The target, a fungal cupin type-2 domain-containing protein: MSSNNKESDQRQPRPVHVTLSKDVKTGKDGQTEGMERQAAIVNLSPSICGTLMRAHPHSSSAVHHHGDQDTIVYAVSGHGTVVTSSNDVEGDLRQDLNPGDWALIPAYREHQEVNDGDEEVVWVIVRAPSGAPVVENLSGWGESRKGTHQ

The starting nanobody, numbered sequentially like the target: QVQLVESGGGLVQAGGSLRLSCAVSGRTRSAFGLGWFRQAPGKEREFVATIYVRTGKTLYADSVKGRFTISRDTAKNMVFLQMNSLKIEDTALYYCAVLNPGYSIFSPSPEKYAYWGQGTQVTVSS

Predicted structure:
């Protein structure tokens, strides 16, 4: 068995990619006017992706999870909430995010993004692993879901 | 699956009042919008009122503002439509429906709603 060619590998770093704010846009499919997910860094890295979420007043996402992906949220503006259900514990858990707050939503954690307020909520969202968001929409806590949205 | 059942319709004289109920059953999200729509014969479904169940924030069609009140009883999983000062043009089949995920209650179009009930008839006579 010979594997001697591996030592000649060169690291060739890819150039820095900048996505200009004017190019951060809502895609045509799988979007709703009340909860927009705008691609910023998608299909540009094999291991990580980034999107911007804009949630209109009095809106909520489907109950969903992101499969194997962990999700980091940074709250840019507005006062949004991550809601998790007590399929395993009593009652809903609500965790508010004020501007400047961070959250980690672990792989497979069923949750909703919720905007109970009168102002738009804007979050930066980073997911890994994979260069594209994975979203598994459910019809309710612990239920099968038809259709998929980010 | 969410299921919705409307009740409380009937025949009422103009100027009268009626209260519709929408019973919500099945597994639901912890926060959602619920709306009332109506359809007169030969017309399309039109928006009447919606409520964001968690906070009680509401939106009304201009034609019903000041006469109709949408409300909720979260303990009983019920949403209500109190209809006062009824007019002949309020005659219609009234439906409740759940706002699809990803929309604000300020998105009043029927195509943004799902899990429609069978409806309850309201008939207003002179």

The site lay on target strands around H58–S60 and Q112–N115, together with neighbouring loops. The nanobody's CDR3 made backbone hydrogen bonds to the target's T32, G34, M35, H58 and S60. CDR2 faced the target's acidic D116 and D118, while CDR1 reached toward its V63, Q112 and W141. Every structure and outcome here was computed, and none was measured.

The first step, R29N+Y103R, badly undermined the predicted interaction. In CDR1, R29 had rested against the target's V63 and Q112, and in CDR3, Y103 had lain over its T32 and E33. Asparagine has less reach than arginine, and arginine lacks tyrosine's ring, so either mutation could have cost packing. The variant had no reliable placement on the target, and the starting sequence remained the working design.

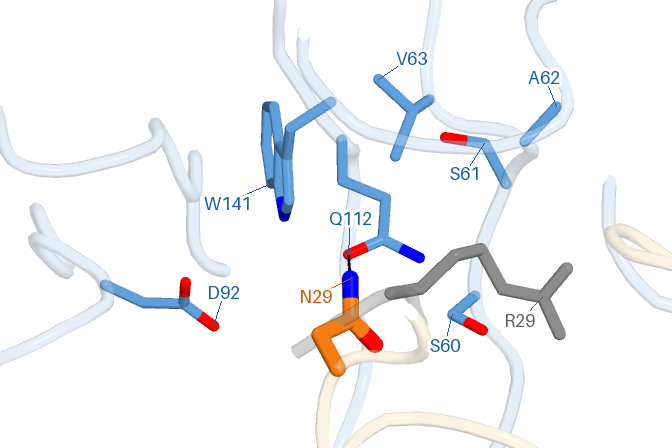
R29N near target V63 and Q112, with the old side chain gray, the new one orange and target residues blue. These views use one predicted model apiece and draw its polar contacts as dashes; only those that persist from model to model count as bonds in the text.

Next came Y103R+S104R, which hurt predicted binding severely. Besides losing the ring at 103, CDR3 lost the serine that had hydrogen-bonded to the backbone of target P57. The target's acidic E33 might seem to invite arginine, but no convincing complex emerged. These long side chains may have been hard to fit into a loop lying so close to the target.

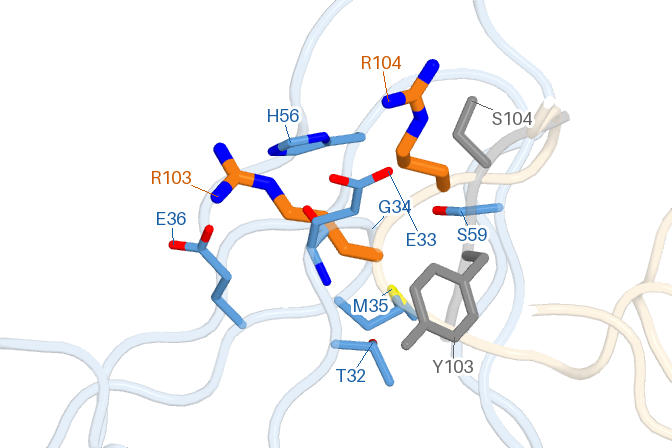
Y103R+S104R laid onto the earlier pose, near target T32, E33 and H56.

With L99I+P110A, modelled binding fell far below that of the working design. Neither CDR3 residue had touched the target consistently, so the contacts did not explain why the docking became uncertain. Adding a β-branch or removing a proline can alter a loop's shape, and the effect may have been indirect.

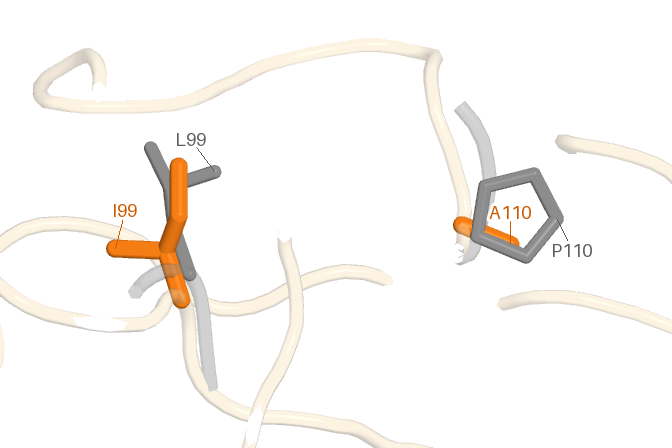
L99I+P110A laid onto the earlier pose, with no target residue close enough to draw.

S30N+R54I greatly weakened the computed interaction, leaving no dependable binding mode. S30 in CDR1 had hydrogen-bonded to the target's D92 and Q112. R54 in CDR2 had formed a salt bridge with target D116 while sitting near the like-charged target R94. Isoleucine would remove that repulsion but also the salt bridge, and the step could not separate this trade from the larger side chain at 30.

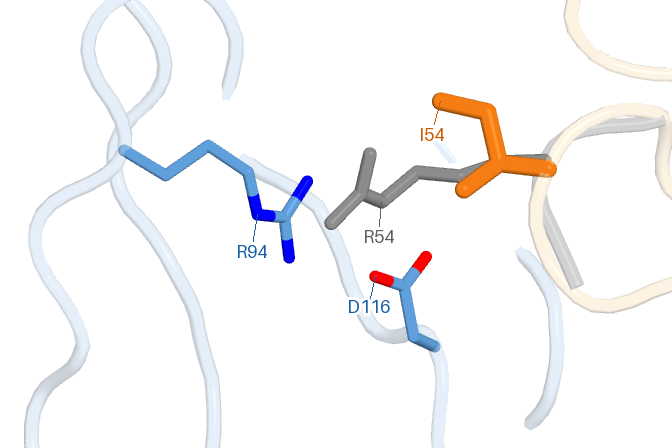
R54I laid onto the earlier pose, beside target R94 and D116.

Then came S30G+T55V, which helped predicted binding and became the working design. G30 gave up the serine's hydrogen bonds and instead bonded through its backbone to the target's S60 and Q112, perhaps because glycine let CDR1 settle closer. In CDR2, V55 sat against target D116 as threonine had, with a methyl in place of the hydroxyl. The nanobody's R29 picked up target S139, and its R54 shifted its packing from target R94 to V114. Either mutation, or both, could have produced the gain.

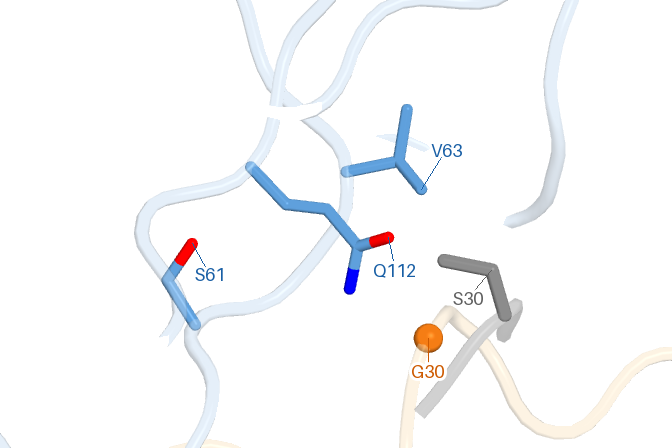
S30G near target S61, V63 and Q112, with the old binder laid onto the new pose.

After Y52L+G102T, predicted binding dropped steeply and the nanobody found no settled position. Y52 in CDR2 had leaned on the target's H58, S59 and D116, also hydrogen-bonding to the last, which leucine's side chain cannot do. G102 in CDR3 had made backbone hydrogen bonds to the target's T32, G34, M35 and S60. Such a close approach probably left little space for threonine, although both mutations were suspects.

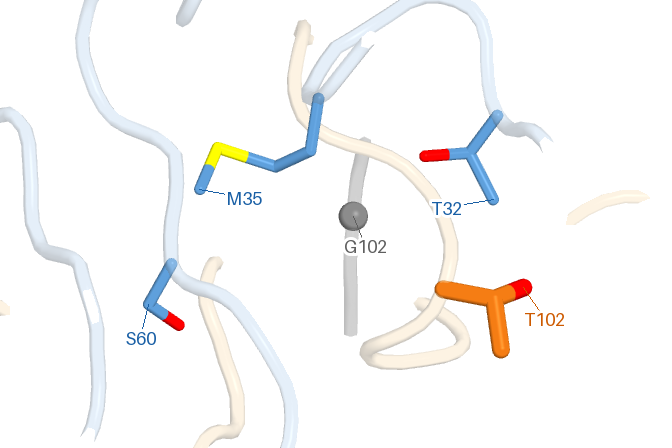
G102T laid onto the earlier pose, among target T32, M35 and S60.

Y52H alone sharply undermined the modelled interaction. Histidine kept an aromatic ring and the ability to hydrogen-bond, but it is shorter than tyrosine and presents its polar atoms differently. It may have occupied the space by the target's H58 and S59 without reproducing the bond to D116, though the predicted complex was too uncertain to show this.

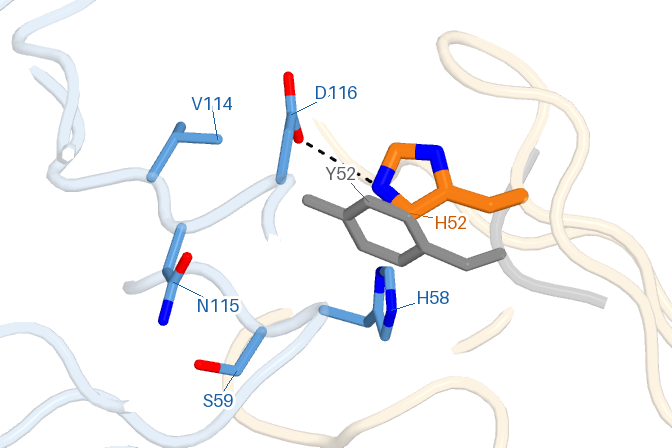
Y52H beside target H58, S59 and D116.

The next step, Y52T+I105L, also did heavy damage to predicted binding. Threonine replaced the CDR2 ring with a short, branched side chain. In CDR3, I105 had both rested on target H58 and paired with its backbone, and leucine's different branching could have disturbed that fit. With no trustworthy structure, neither mutation could be singled out.

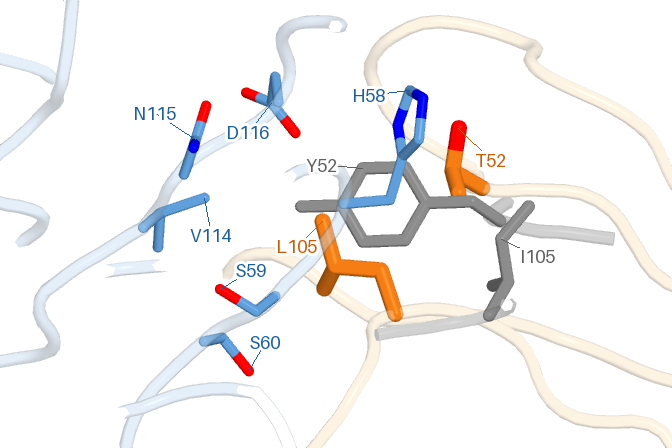
Y52T+I105L near target H58, S59, S60 and D116.

With Y103D, computed binding fell a long way and no clear docking survived. Aspartate removed the ring that had covered the target's T32 and E33 and would have put a negative charge beside that glutamate. Since the arginine variants had also fared poorly, albeit with companion mutations, lost aromatic packing seemed a more general explanation than repulsion alone.

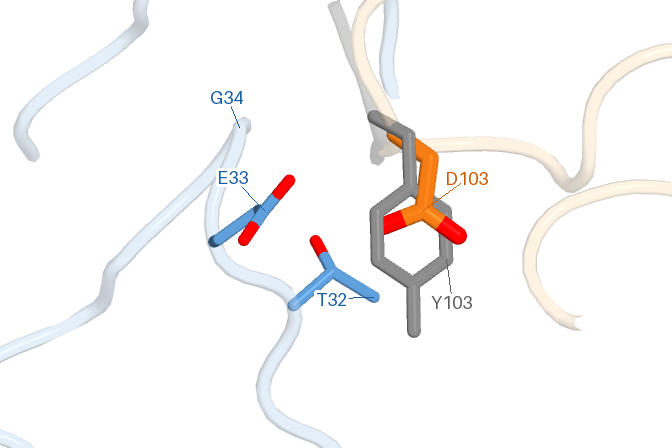
Y103D laid onto the earlier pose, by target T32, E33 and G34.

V55Y strongly undermined the predicted interaction. Valine had made a compact contact with target D116 from CDR2, whereas the tyrosine variant could not be placed with confidence. The ring was probably too large for that spot.

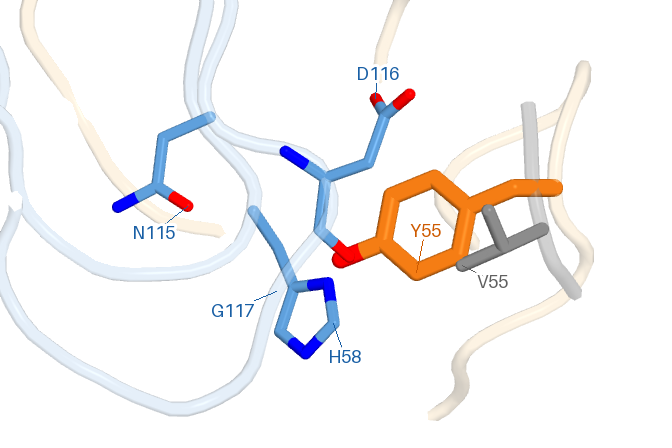
V55Y laid onto the earlier pose, near target H58, N115 and D116.

Then came R27K+G30F, both in CDR1, which hurt predicted binding. R27 had only grazed the target's S139–W141, while K27 lay against target G140 and formed a salt bridge with E143. However, F30 made no lasting contact, the glycine's backbone bonds to target S60 and Q112 disappeared, and the nanobody's R29 left target S139. The loss at 30 plausibly outweighed the new salt bridge, but neither mutation was tested alone.

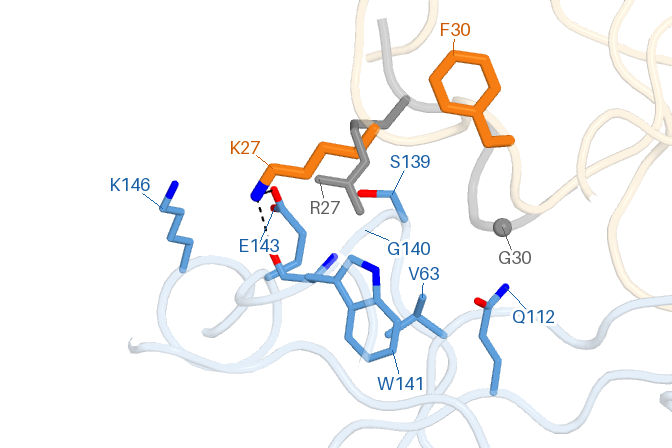
R27K+G30F near target V63, Q112, G140 and E143.

G102R sent modelled binding far below that of the working design, with no credible complex. Here the CDR3 glycine was changed on its own. Its backbone had nestled against the target's T32, G34, M35 and S60, and arginine probably could not fit without pushing those partners away.

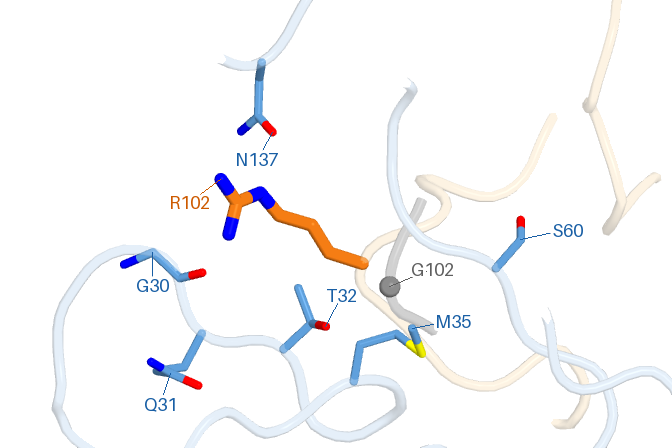
G102R laid onto the earlier pose, near target Q31, T32, M35 and S60.

F32K weakened the computed interaction drastically and left the orientation unresolved. This CDR1 phenylalanine had been pressed against the target's S60 and Q112. Lysine offered a flexible, charged chain in place of a flat hydrophobic ring, which likely sacrificed packing and may have loosened the loop itself.

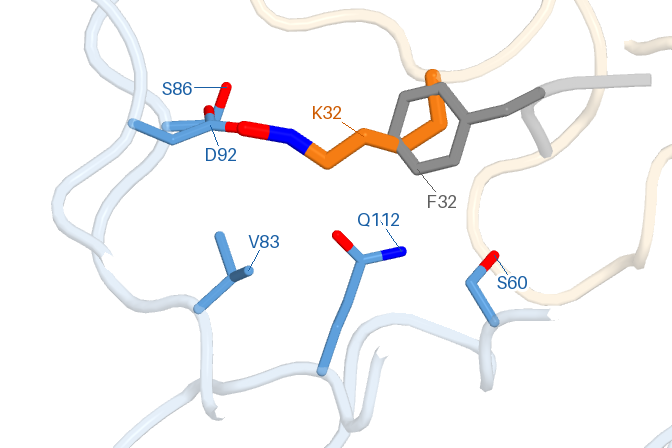
F32K near target S60, D92 and Q112.

G102Q came next and was very costly to predicted binding, again without a well-defined complex. Glutamine is neutral, so arginine's charge was not needed to explain the earlier loss. Threonine, arginine and glutamine all add a side chain where the nanobody's backbone met the target's, suggesting that this position needed glycine's small size or conformational freedom.

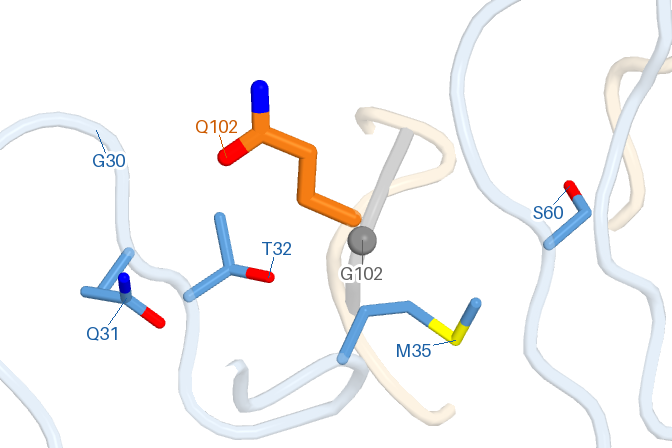
G102Q laid onto the earlier pose, near target Q31, T32, M35 and S60.

With V55A, predicted binding moved down. Where valine had sat firmly on target D116, alanine only brushed D116 and H58. In CDR3, I105 also lost its packing and backbone bond with target H58. Taken with the tyrosine result, this suggested that position 55 needed a medium-sized side chain, which may also have helped to seat the neighbouring loop.

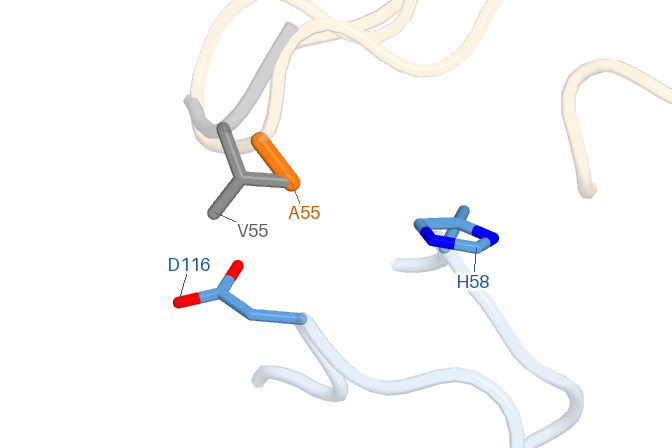
V55A beside target H58 and D116.

Y52S reinforced the predicted interaction and was carried into the working design. Serine hardly reached target H58 and gave up the tyrosine's contacts with target S59 and D116. The nanobody's R54 also lost its packing on target V114 and D116, though it kept the salt bridge. Meanwhile, the nanobody's F32 gained contacts with target H58, S59 and V114, apparently taking over space the tyrosine had vacated. Histidine, leucine and threonine may have been too bulky or branched to allow this, although the latter two were tried only alongside other mutations.

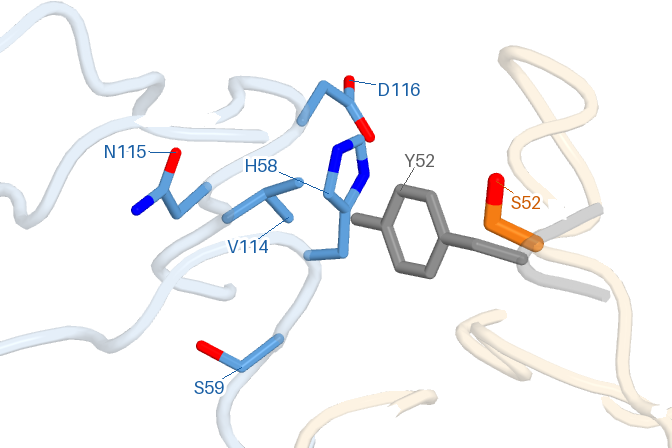
Y52S near target H58, S59, V114 and D116.

Then came V55T, which restored the original residue and hurt predicted binding badly. Threonine still rested on target D116, and the nanobody even gained an R27 salt bridge to target E143 and R54 packing on D116. But its F32 lost target V114, and its S104 lost a hydrogen bond to the backbone of target H58. These shifts did not fully explain so large a drop. Since the two side chains have nearly the same shape, valine's nonpolar character probably mattered, at least in this background.

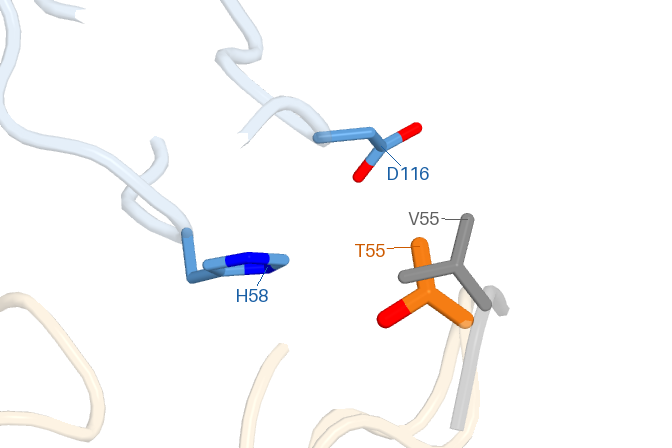
V55T beside target H58 and D116.

The best design overall carried S30G+Y52S+T55V. It was predicted to bind far better than the starting nanobody, with moderate confidence in the modelled interface.

Its sequence: QVQLVESGGGLVQAGGSLRLSCAVSGRTRGAFGLGWFRQAPGKEREFVATISVRVGKTLYADSVKGRFTISRDTAKNMVFLQMNSLKIEDTALYYCAVLNPGYSIFSPSPEKYAYWGQGTQVTVSS

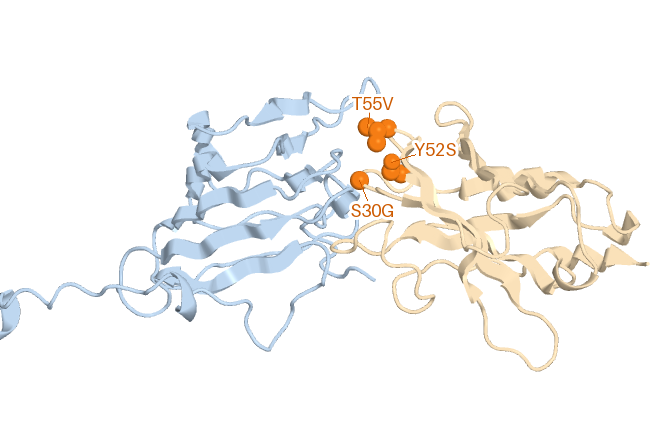
The final complex, with the target pale blue, the nanobody pale orange and the side chains that differ from the start as orange spheres.

For this target, the predictions favored a CDR3 lying close enough to bond backbone to backbone. That meant glycine at nanobody position 102, against the target's T32, G34, M35 and S60, and tyrosine at 103 over target T32 and E33. Target H58 was a hub, with the nanobody's F32, K57, I105 and F106 gathered around it and S104 bonded to its backbone.

In CDR1 and CDR2, the predictions favored an aromatic F32 on target H58–S60 and V114, a small serine at 52 that seemed to leave it room, and a compact, nonpolar valine at 55 on target D116. Glycine at 30, bonding through its backbone to target Q112, belonged to the favored combination but was never isolated. The nanobody's R54 and K57 supplied positive partners for target D116 and D118, though neither was tested alone.

The changes to avoid, on these predictions, were a side chain at 102, a charge replacing the ring at 32 or 103, histidine at 52, and a much larger, smaller or more polar residue at 55. Even CDR3 positions 99 and 110, away from the target, called for caution, and an added salt bridge did not guarantee better predicted binding.